Mutating a minibinder against a plant glutathione peroxidase

The target, a glutathione peroxidase from land plants: MASQSSPQSVHDFTVKDARGNDVDLSIYKGKVLLIVNVASQCGANGINFTELTQLYEKYKNQGFEILAFPCNQFGSQEPGNSEEIVEFACTRFKAEYPIFDKVEVNGNNAAPIYKFLKSSKGGLFGDNIKWNFSKFLVDKDGKVVERHAPTTSPLNIEYDVKKLLGIA

The starting binder, 66 residues long: QFKKYFKSMSPRTFRFFLRLLRIAKKQGLKEYAKELEDYFEIQDDMSDDEFDKFLNDAEAALKKAQ

Computed backbone of the complex, before any changes:
Amino acid sequence: MASQSSPQSVHDFTVKDARGNDVDLSIYKGKVLLIVNVASQCGANGINFTELTQLYEKYKNQGFEILAFPCNQFGSQEPGNSEEIVEFACTRFKAEYPIFDKVEVNGNNAAPIYKFLKSSKGGLFGDNIKWNFSKFLVDKDGKVVERHAPTTSPLNIEYDVKKLLGIA
Amino acid sequence: QFKKYFKSMSPRTFRFFLRLLRIAKKQGLKEYAKELEDYFEIQDDMSDDEFDKFLNDAEAALKKAQ
């Protein structure tokens, strides 16, 4: 995303999948997205991954998608390569939603999409991501409408997802 | 949670947390107080330095909210 000086939407970004291939996020136009930084070795990983899978299974056929970005910046709890991370999430938690290449979310080397997400919705204690499993809710037009702290479990976001999908 | 305090947190960091929590409650900033309490409940995954970093951010936010 080196050429973008004023992004308006998550759809304006290209990210790397777990194999290192470019994925243009415009393919998600018209979907409600939950964008989450994840770590397989975090103590909270069990409930977060389990509830992400449950939320996804309920709404995936109604235009809901989860975009997971592994990140090792919090407690060094995601040290594996991206393919190992995908295998772990799929086998232990049945994660069928996309898991992308590992990224940084804070600092000078933060992925461009995370710089956009953070500037679009700040947290109560500032814009930087504070821990594993921060969640950004994105509407069908790619606008960031809500940010949820790591301490908000995925099923507690369900009503907001239903609203954006037009079924609540 | 006294149990979590004894296992994972220095007295200095715990006193810092309590001071910020008292400020948030005194100012009627209940969402700030809840956020502090919620992160305290998951802090056992964090080192003291990591939790202090979070508390520094919380302190800055509380000053701006006053």
């Amino acid at each position: 995303m080196a050429s973008q000086s004023s992004p308006q939407s998550v759809h304006d970004f290209t990210v790397k999948d777990a194999r290192g291939n470019d994925v243009d996020l415009s393919i998600y136009k018209g979907k409600v997205l939950l964008i989450v930084n994840v770590a397989s070795q975090c103590g909270a990983n069990g409930i977060n991954f389990t509830e992400l899978t449950q939320l996804y299974e309920k709404y995936k056929n109604q235009g809901f998608e989860i975009l997971a970005f592994p990140c090792n910046q919090f407690g060094s709890q995601e040290p594996g390569n991206s393919e190992e991370i995908v295998e772990f999430a799929c086998t232990r938690f049945k994660a069928e939603y996309p898991i992308f290449d590992k990224v940084e979310v804070n600092g000078n080397n933060a992925a461009p999409i995370y710089k956009f997400l953070k500037s679009s919705k700040g947290g109560l204690f500032g814009d930087n991501i504070k821990w594993n499993f921060s969640k950004f809710l994105v509407d069908k037009d790619g606008k960031v409408v809500e940010r949820h702290a790591p301490t908000t479990s995925p099923l507690n976001i369900e009503y907001d997802v239903k609203k954006l999908l037009g079924i609540a | 949670q006294f149990k979590k305090y004894f296992k994972s947190m220095s007295p200095r960091t715990f006193r810092f947390f309590l001071r910020l929590l008292r400020i948030a409650k005194k100012q009627g900033l209940k969402e700030y107080a809840k956020e502090l309490e919620d992160y305290f409940e998951i802090q056992d995954d964090m080192s003291d330095d990591e939790f202090d970093k979070f508390l520094n951010d919380a302190e800055a936010a509380l000053k701006k909210a006053q």

The site is mostly loops. On the target, Leu124 and Phe125 offer a hydrophobic patch, Lys130 a positive charge and Trp131 a broad ring, with further surface from Cys42 to Asn45, Phe74 to Gln77 and Ala149 to Thr151. The binder meets them with helices 3 and 4 and the loop between.

All structures and binding outcomes here are predictions, with no experimental measurement behind them. Mutations are always in the binder, and each variant is compared with the parent, the best design so far.

1. Should I prioritize histidine in place of Tyr39 with tyrosine in place of Phe54? No, predicted binding falls sharply. In the parent, Tyr39 on helix 3 rests against target Lys130, Ala149 and Pro150, and Phe54 on helix 4 against target Phe125 and Lys130. The variant cannot be placed reliably on the target, and this pair alone cannot say which mutation is responsible.

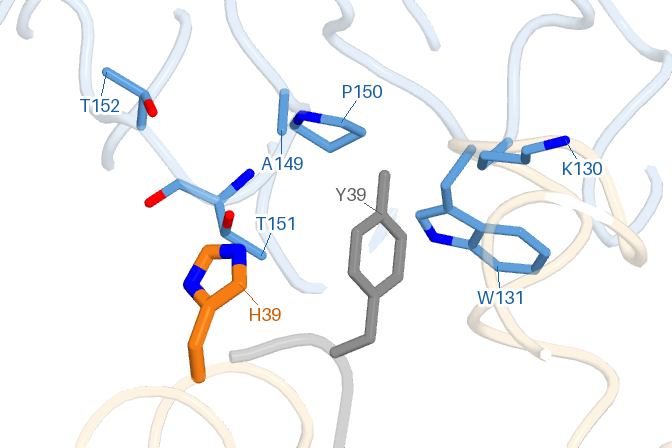
Histidine in place of Tyr39, laid onto the parent's pose near target Lys130, Ala149 and Pro150, with the old side chain gray, the new orange and the target blue. Dashes in these pictures mark polar contacts in a single prediction; the text follows the consensus of the predictions, so the two can differ.

2. Would dropping phenylalanine in place of Tyr39 with tyrosine in place of Phe54 mean missing a better binder? No, predicted binding is about the same. Binder Phe39 keeps target Lys130 and trades Ala149 and Pro150 for Trp131, while position 54 keeps its partners. Since Tyr54 is tolerated here, histidine probably caused the previous loss, suggesting that position 39 needs a large, mostly nonpolar ring.

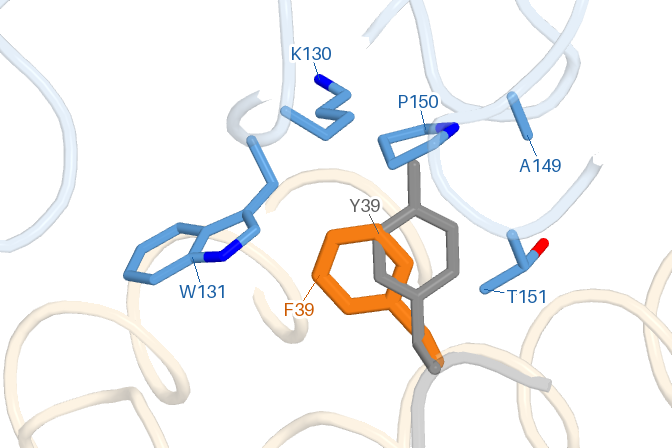
Phenylalanine in place of Tyr39, near target Lys130 and Trp131.

3. Alanine in place of Leu36 with arginine in place of Tyr39: gain, loss or wash? A large predicted loss, with no dependable bound structure. Alanine shortens a side chain that meets target Phe125, and arginine puts a positive charge near target Lys130. Either could be responsible.

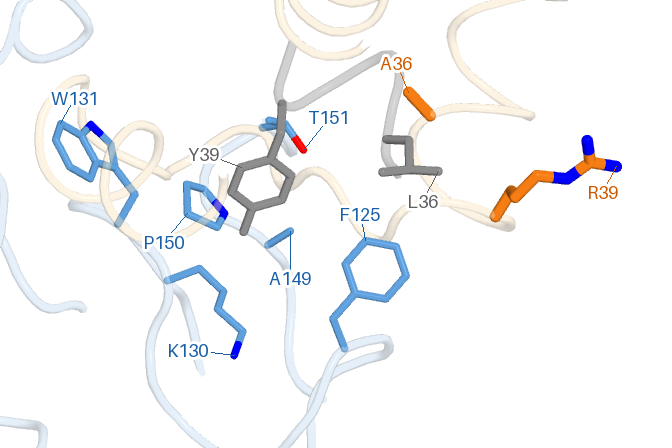
Arginine in place of Tyr39 and alanine in place of Leu36, laid onto the parent's pose near target Phe125 and Lys130.

4. Does methionine in place of Tyr32 with glutamate in place of Asp45 deserve priority? Not particularly; predicted binding hardly changes. Binder Met32 keeps target Phe125 but loses Leu124. Binder Glu45 leaves target Trp131, and the hydrogen bond to the target's backbone moves from Gly43 to Ala44.

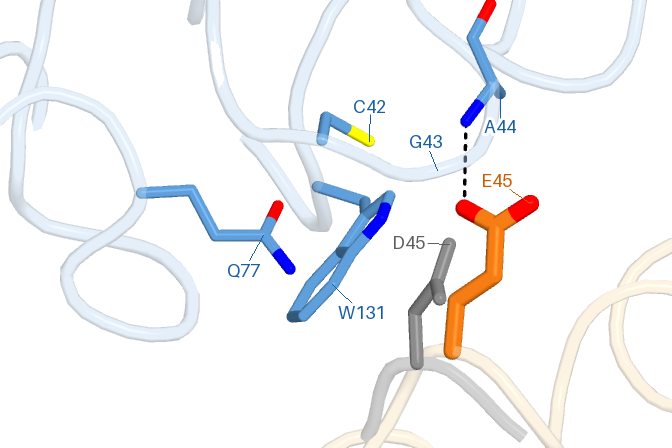
Glutamate in place of Asp45, near target Gly43, Ala44 and Trp131.

5. If I drop arginine in place of Tyr32 with glutamine in place of Met46, do I miss a better binder? No, predicted binding declines steeply, and the variant finds no convincing position. Binder Tyr32 normally covers target Leu124 and Phe125, while Met46, in the binder's loop, lies against target Trp131. Both replacements are more polar, which may suit these nonpolar partners poorly.

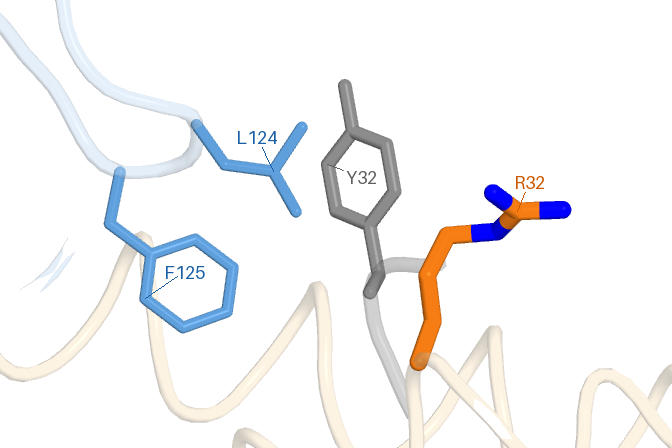
Arginine in place of Tyr32, laid onto the parent's pose near target Leu124 and Phe125.

6. Alanine in place of Gln43 with glutamine in place of Asp45: gain, loss or wash? A predicted gain, and this variant becomes the parent. Binder Asp45 hydrogen-bonds to the backbone of target Gly43 and touches Trp131; the longer, neutral glutamine both touches and hydrogen-bonds to that tryptophan. Binder position 43 has no lasting target contact before or after. The new bond is a plausible cause, but the two mutations are not tested separately.

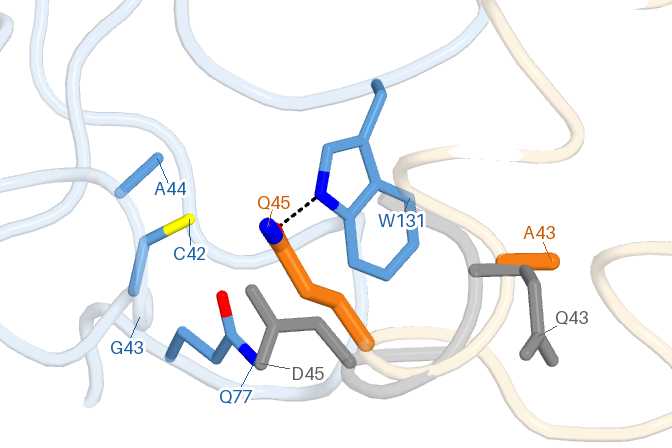
Glutamine in place of Asp45 and alanine in place of Gln43, with target Gly43 and Trp131.

7. Should I prioritize isoleucine in place of Phe54? Yes, predicted binding rises, and the mutation is carried forward. Binder Ile54 keeps target Lys130 and gives up Phe125, while binder Tyr39 gains target Phe125 and Thr151. The smaller, branched side chain may leave the tyrosine room to settle against the target.

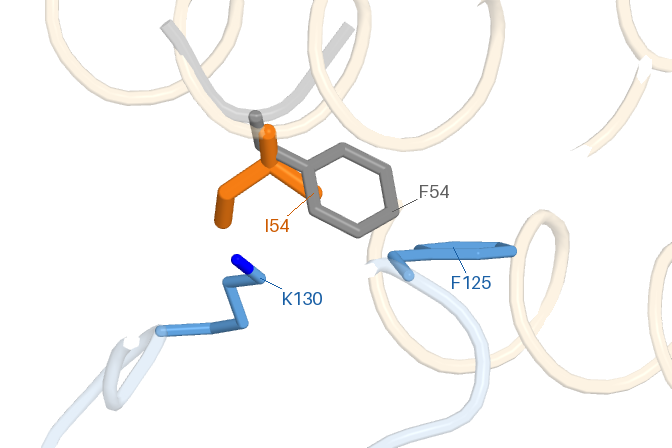
Isoleucine in place of Phe54, near target Phe125 and Lys130.

8. Would leaving out aspartate in place of Gln1 with methionine in place of Tyr39 cost me a better binder? No, predicted binding declines. Binder Tyr39 spans target Phe125, Lys130, Pro150 and Thr151, whereas methionine only grazes Lys130 and Thr151. Binder Gln45 also loses target Ala44. Position 1 makes no steady contact either way, so the missing ring is the likelier cause.

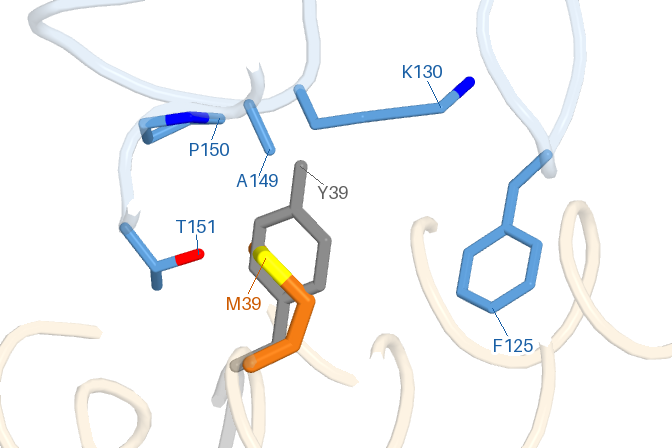
Methionine in place of Tyr39, near target Phe125, Lys130, Pro150 and Thr151.

9. Phenylalanine in place of Tyr32 with isoleucine in place of Met46: gain, loss or wash? A predicted loss. Both positions keep their partners, but binder Gln45 and Glu50 lose their hydrogen bonds to target Trp131 and Gly75, respectively. A new bond from binder Gln45 to the backbone of target Ala44, and contact between binder Ile54 and target Phe125, apparently fail to compensate.

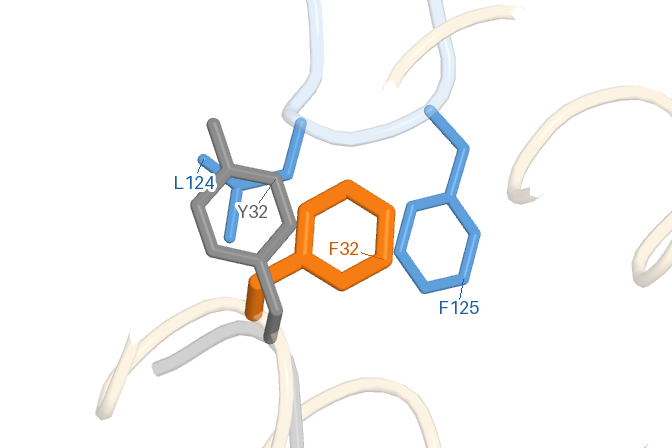
Phenylalanine in place of Tyr32, near target Leu124 and Phe125.

10. Is arginine in place of Met46 with valine in place of Ile54 worth prioritizing? No, predicted binding falls sharply. The new residues still touch target Trp131 and Lys130, respectively, although binder Tyr39 loses target Thr151. The contacts do not explain so large a fall; added charge or looser packing may contribute.

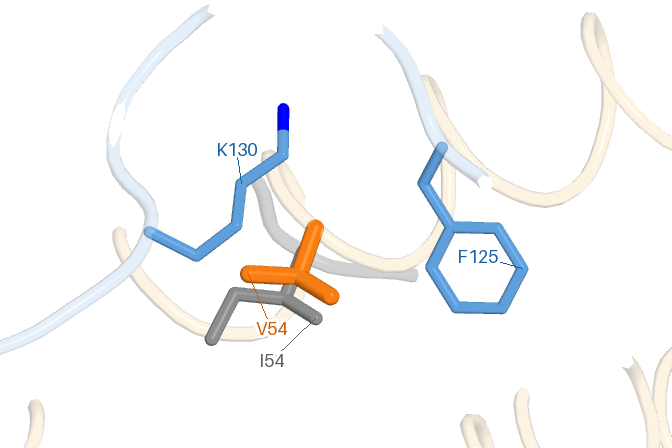
Valine in place of Ile54, near target Phe125 and Lys130.

11. Would dropping glutamine in place of Tyr5 mean missing a better binder? No, it is expected to bind about the same. This helix 1 position has no steady contact with the target with either side chain.

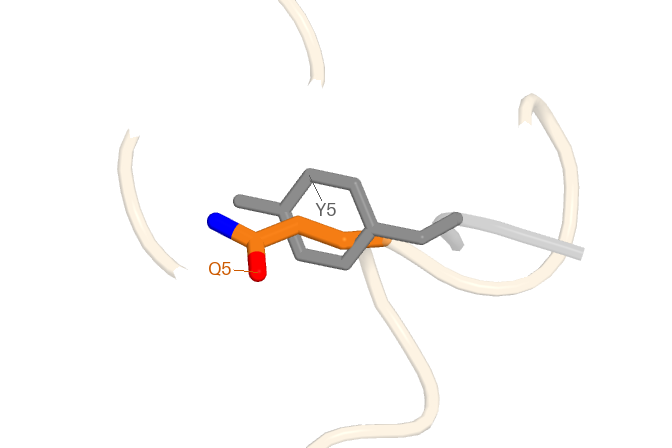
Glutamine in place of Tyr5, with no target residue close enough to draw.

12. Alanine in place of Glu35 with leucine in place of Ala58: gain, loss or wash? A large predicted loss. Binder Glu35 lies along target Leu124 and Phe125, which alanine scarcely reaches. Binder Leu58 still meets target Phe125, but binder Tyr32 and Leu36 lose it. The bulkier residue on helix 4 may hold that ring away from helix 3, though either mutation could contribute.

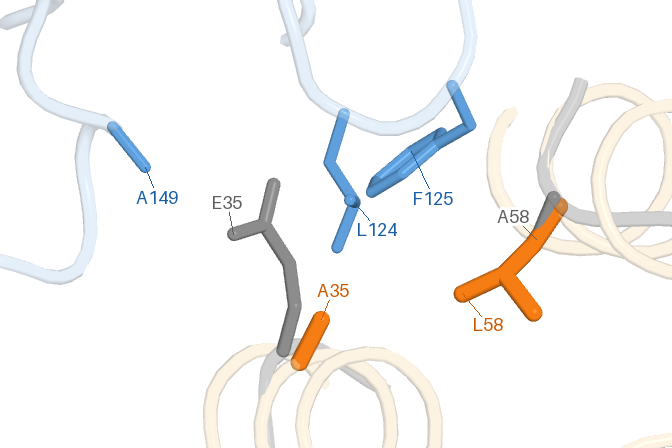
Alanine in place of Glu35 and leucine in place of Ala58, near target Leu124 and Phe125.

13. Should I prioritize arginine in place of Leu36 with serine in place of Asp57? No, predicted binding is far weaker, and no reliable complex emerges. In the parent, both residues touch target Phe125, and Asp57 forms a salt bridge with target Lys130. The variant brings charge to a hydrophobic contact and removes the lysine's partner, and either could be costly.

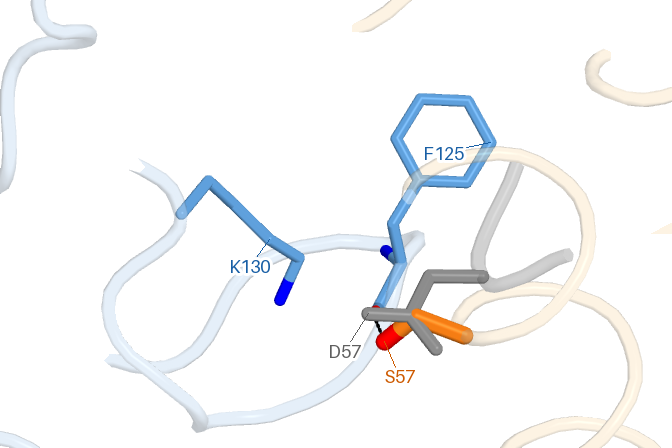
Serine in place of Asp57, with target Phe125 and Lys130.

14. If I skip glycine in place of Leu36 with leucine in place of Ala58, do I miss a better binder? No, predicted binding declines steeply. Glycine only brushes target Phe125; binder Leu58 touches it, but Ala61 no longer does, and binder Gln45 loses target Ala44. Binder Glu31 and Ile54 pick up target Leu124 and Phe125, respectively. Bulk added on one helix apparently cannot replace bulk removed from the other, and glycine may also loosen helix 3.

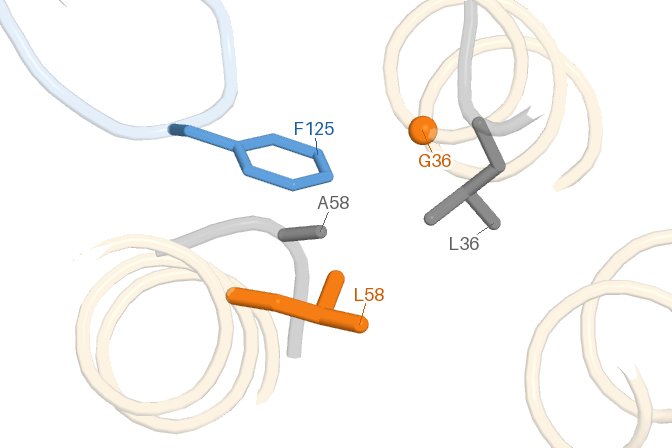
Leucine in place of Ala58 and glycine in place of Leu36, near target Phe125.

15. Aspartate in place of Glu35 with alanine in place of Gln45: gain, loss or wash? A predicted loss. Aspartate retains target Leu124 and Phe125. Glutamine contacts target Cys42, Ala44 and Trp131, whereas alanine only skims Gln77 and Trp131, without the hydrogen bond. Binder Tyr39 also loses target Thr151. The contacts point toward position 45 without isolating it.

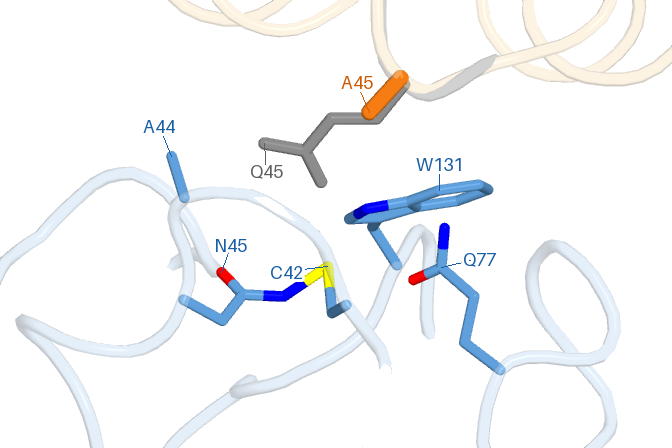
Alanine in place of Gln45, near target Cys42, Ala44, Gln77 and Trp131.

16. Does isoleucine in place of Tyr39 with arginine in place of Glu50 deserve priority? No, predicted binding falls a long way. Isoleucine holds none of the tyrosine's contacts. Arginine keeps target Trp131, adds Phe74 and bonds to the backbone of Gln73 instead of Gly75. Binder Ile42 gains target Pro150, but binder Asp38, Gln45 and Asp57 lose their packing against target Thr151, Ala44 and Lys130, respectively, suggesting a widely disturbed fit.

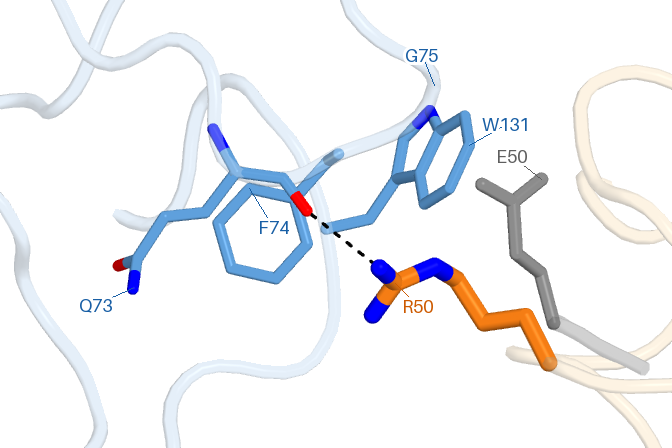
Arginine in place of Glu50, near target Gln73, Phe74, Gly75 and Trp131.

17. Would leaving out aspartate in place of Pro11 cost me a better binder? No, predicted binding stays about level. Neither residue at this helix 2 position engages the target steadily, and a new contact between binder Gln45 and target Gly43 brings no evident benefit.

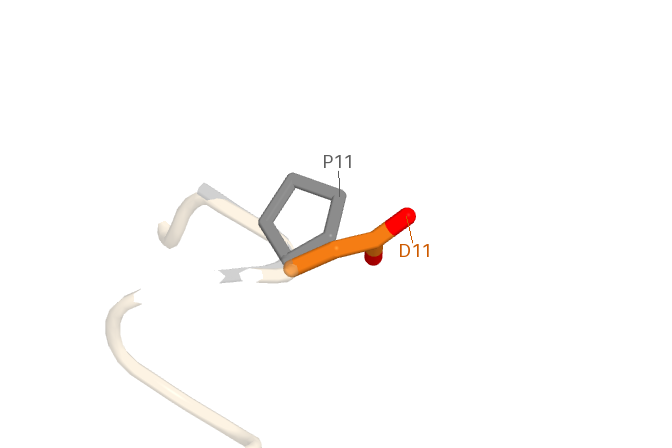
Aspartate in place of Pro11, with no target residue close enough to draw.

18. Tryptophan in place of Ala58: gain, loss or wash? A large predicted loss. Like alanine, tryptophan touches target Phe125, but binder Tyr39 loses target Phe125 and Thr151, and binder Ile54 loses target Lys130. This single mutation suggests that bulk here crowds out other contacts, consistent with both variants carrying Leu58.

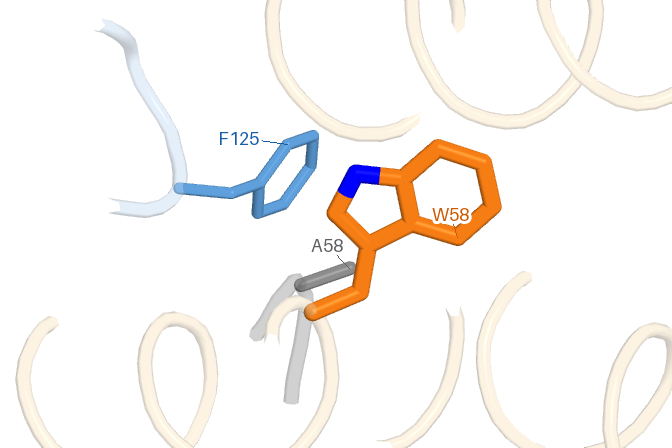
Tryptophan in place of Ala58, near target Phe125.

19. Should I prioritize threonine in place of Ile23? There is no particular reason to; predicted binding is essentially unchanged. Neither side chain at this helix 2 position keeps up any contact with the target.

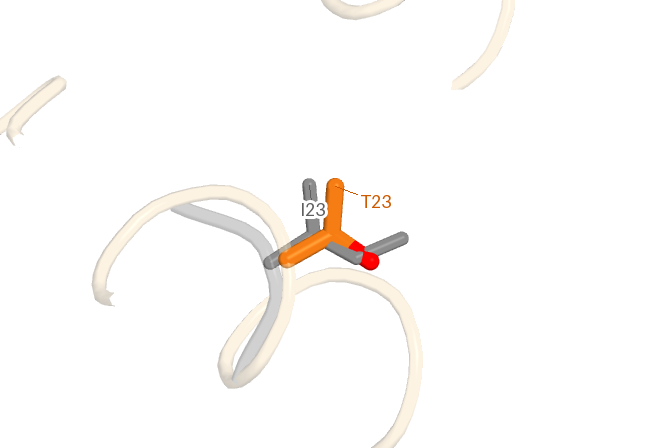
Threonine in place of Ile23, with no target residue close enough to draw.

The best design is variant 7, with alanine in place of Gln43, glutamine in place of Asp45 and isoleucine in place of Phe54. Its interface is modelled confidently, and it is predicted to bind far better than the starting design.

Its sequence: QFKKYFKSMSPRTFRFFLRLLRIAKKQGLKEYAKELEDYFEIADQMSDDEFDKILNDAEAALKKAQ

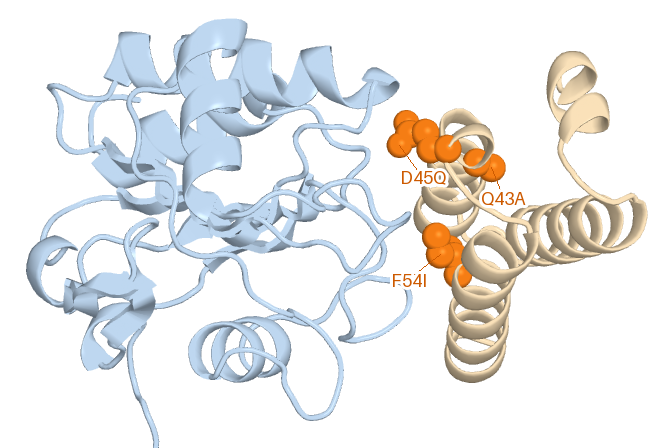
The whole final complex, with the target pale blue, the binder pale orange and side chains that differ from the start as orange spheres.

Around target Leu124 and Phe125, the predictions favor a close, largely nonpolar fit from binder Tyr32, Glu35, Leu36, Ala58 and Ala61. Position 58 does best kept small. Variants that put arginine at 32 or 36, or shorten 35 or 36, all fare worse, though each carries a second mutation.

Around target Lys130, they favor tyrosine or phenylalanine at binder position 39; variants with histidine, arginine, methionine or isoleucine there all lose ground. Isoleucine is preferred to phenylalanine at 54, and binder Asp57 supplies the salt bridge.

Around target Trp131, they favor a hydrogen-bonding glutamine at binder position 45, introduced together with Ala43, supported by binder Met46 and by Glu50 with its bond to the target's backbone. These preferences also rest on paired mutations. Changes away from the interface, at binder positions 5, 11 and 23, make little predicted difference. What the predictions chiefly warn against is losing the large ring at 39, crowding position 58 and thinning the packing around target Phe125.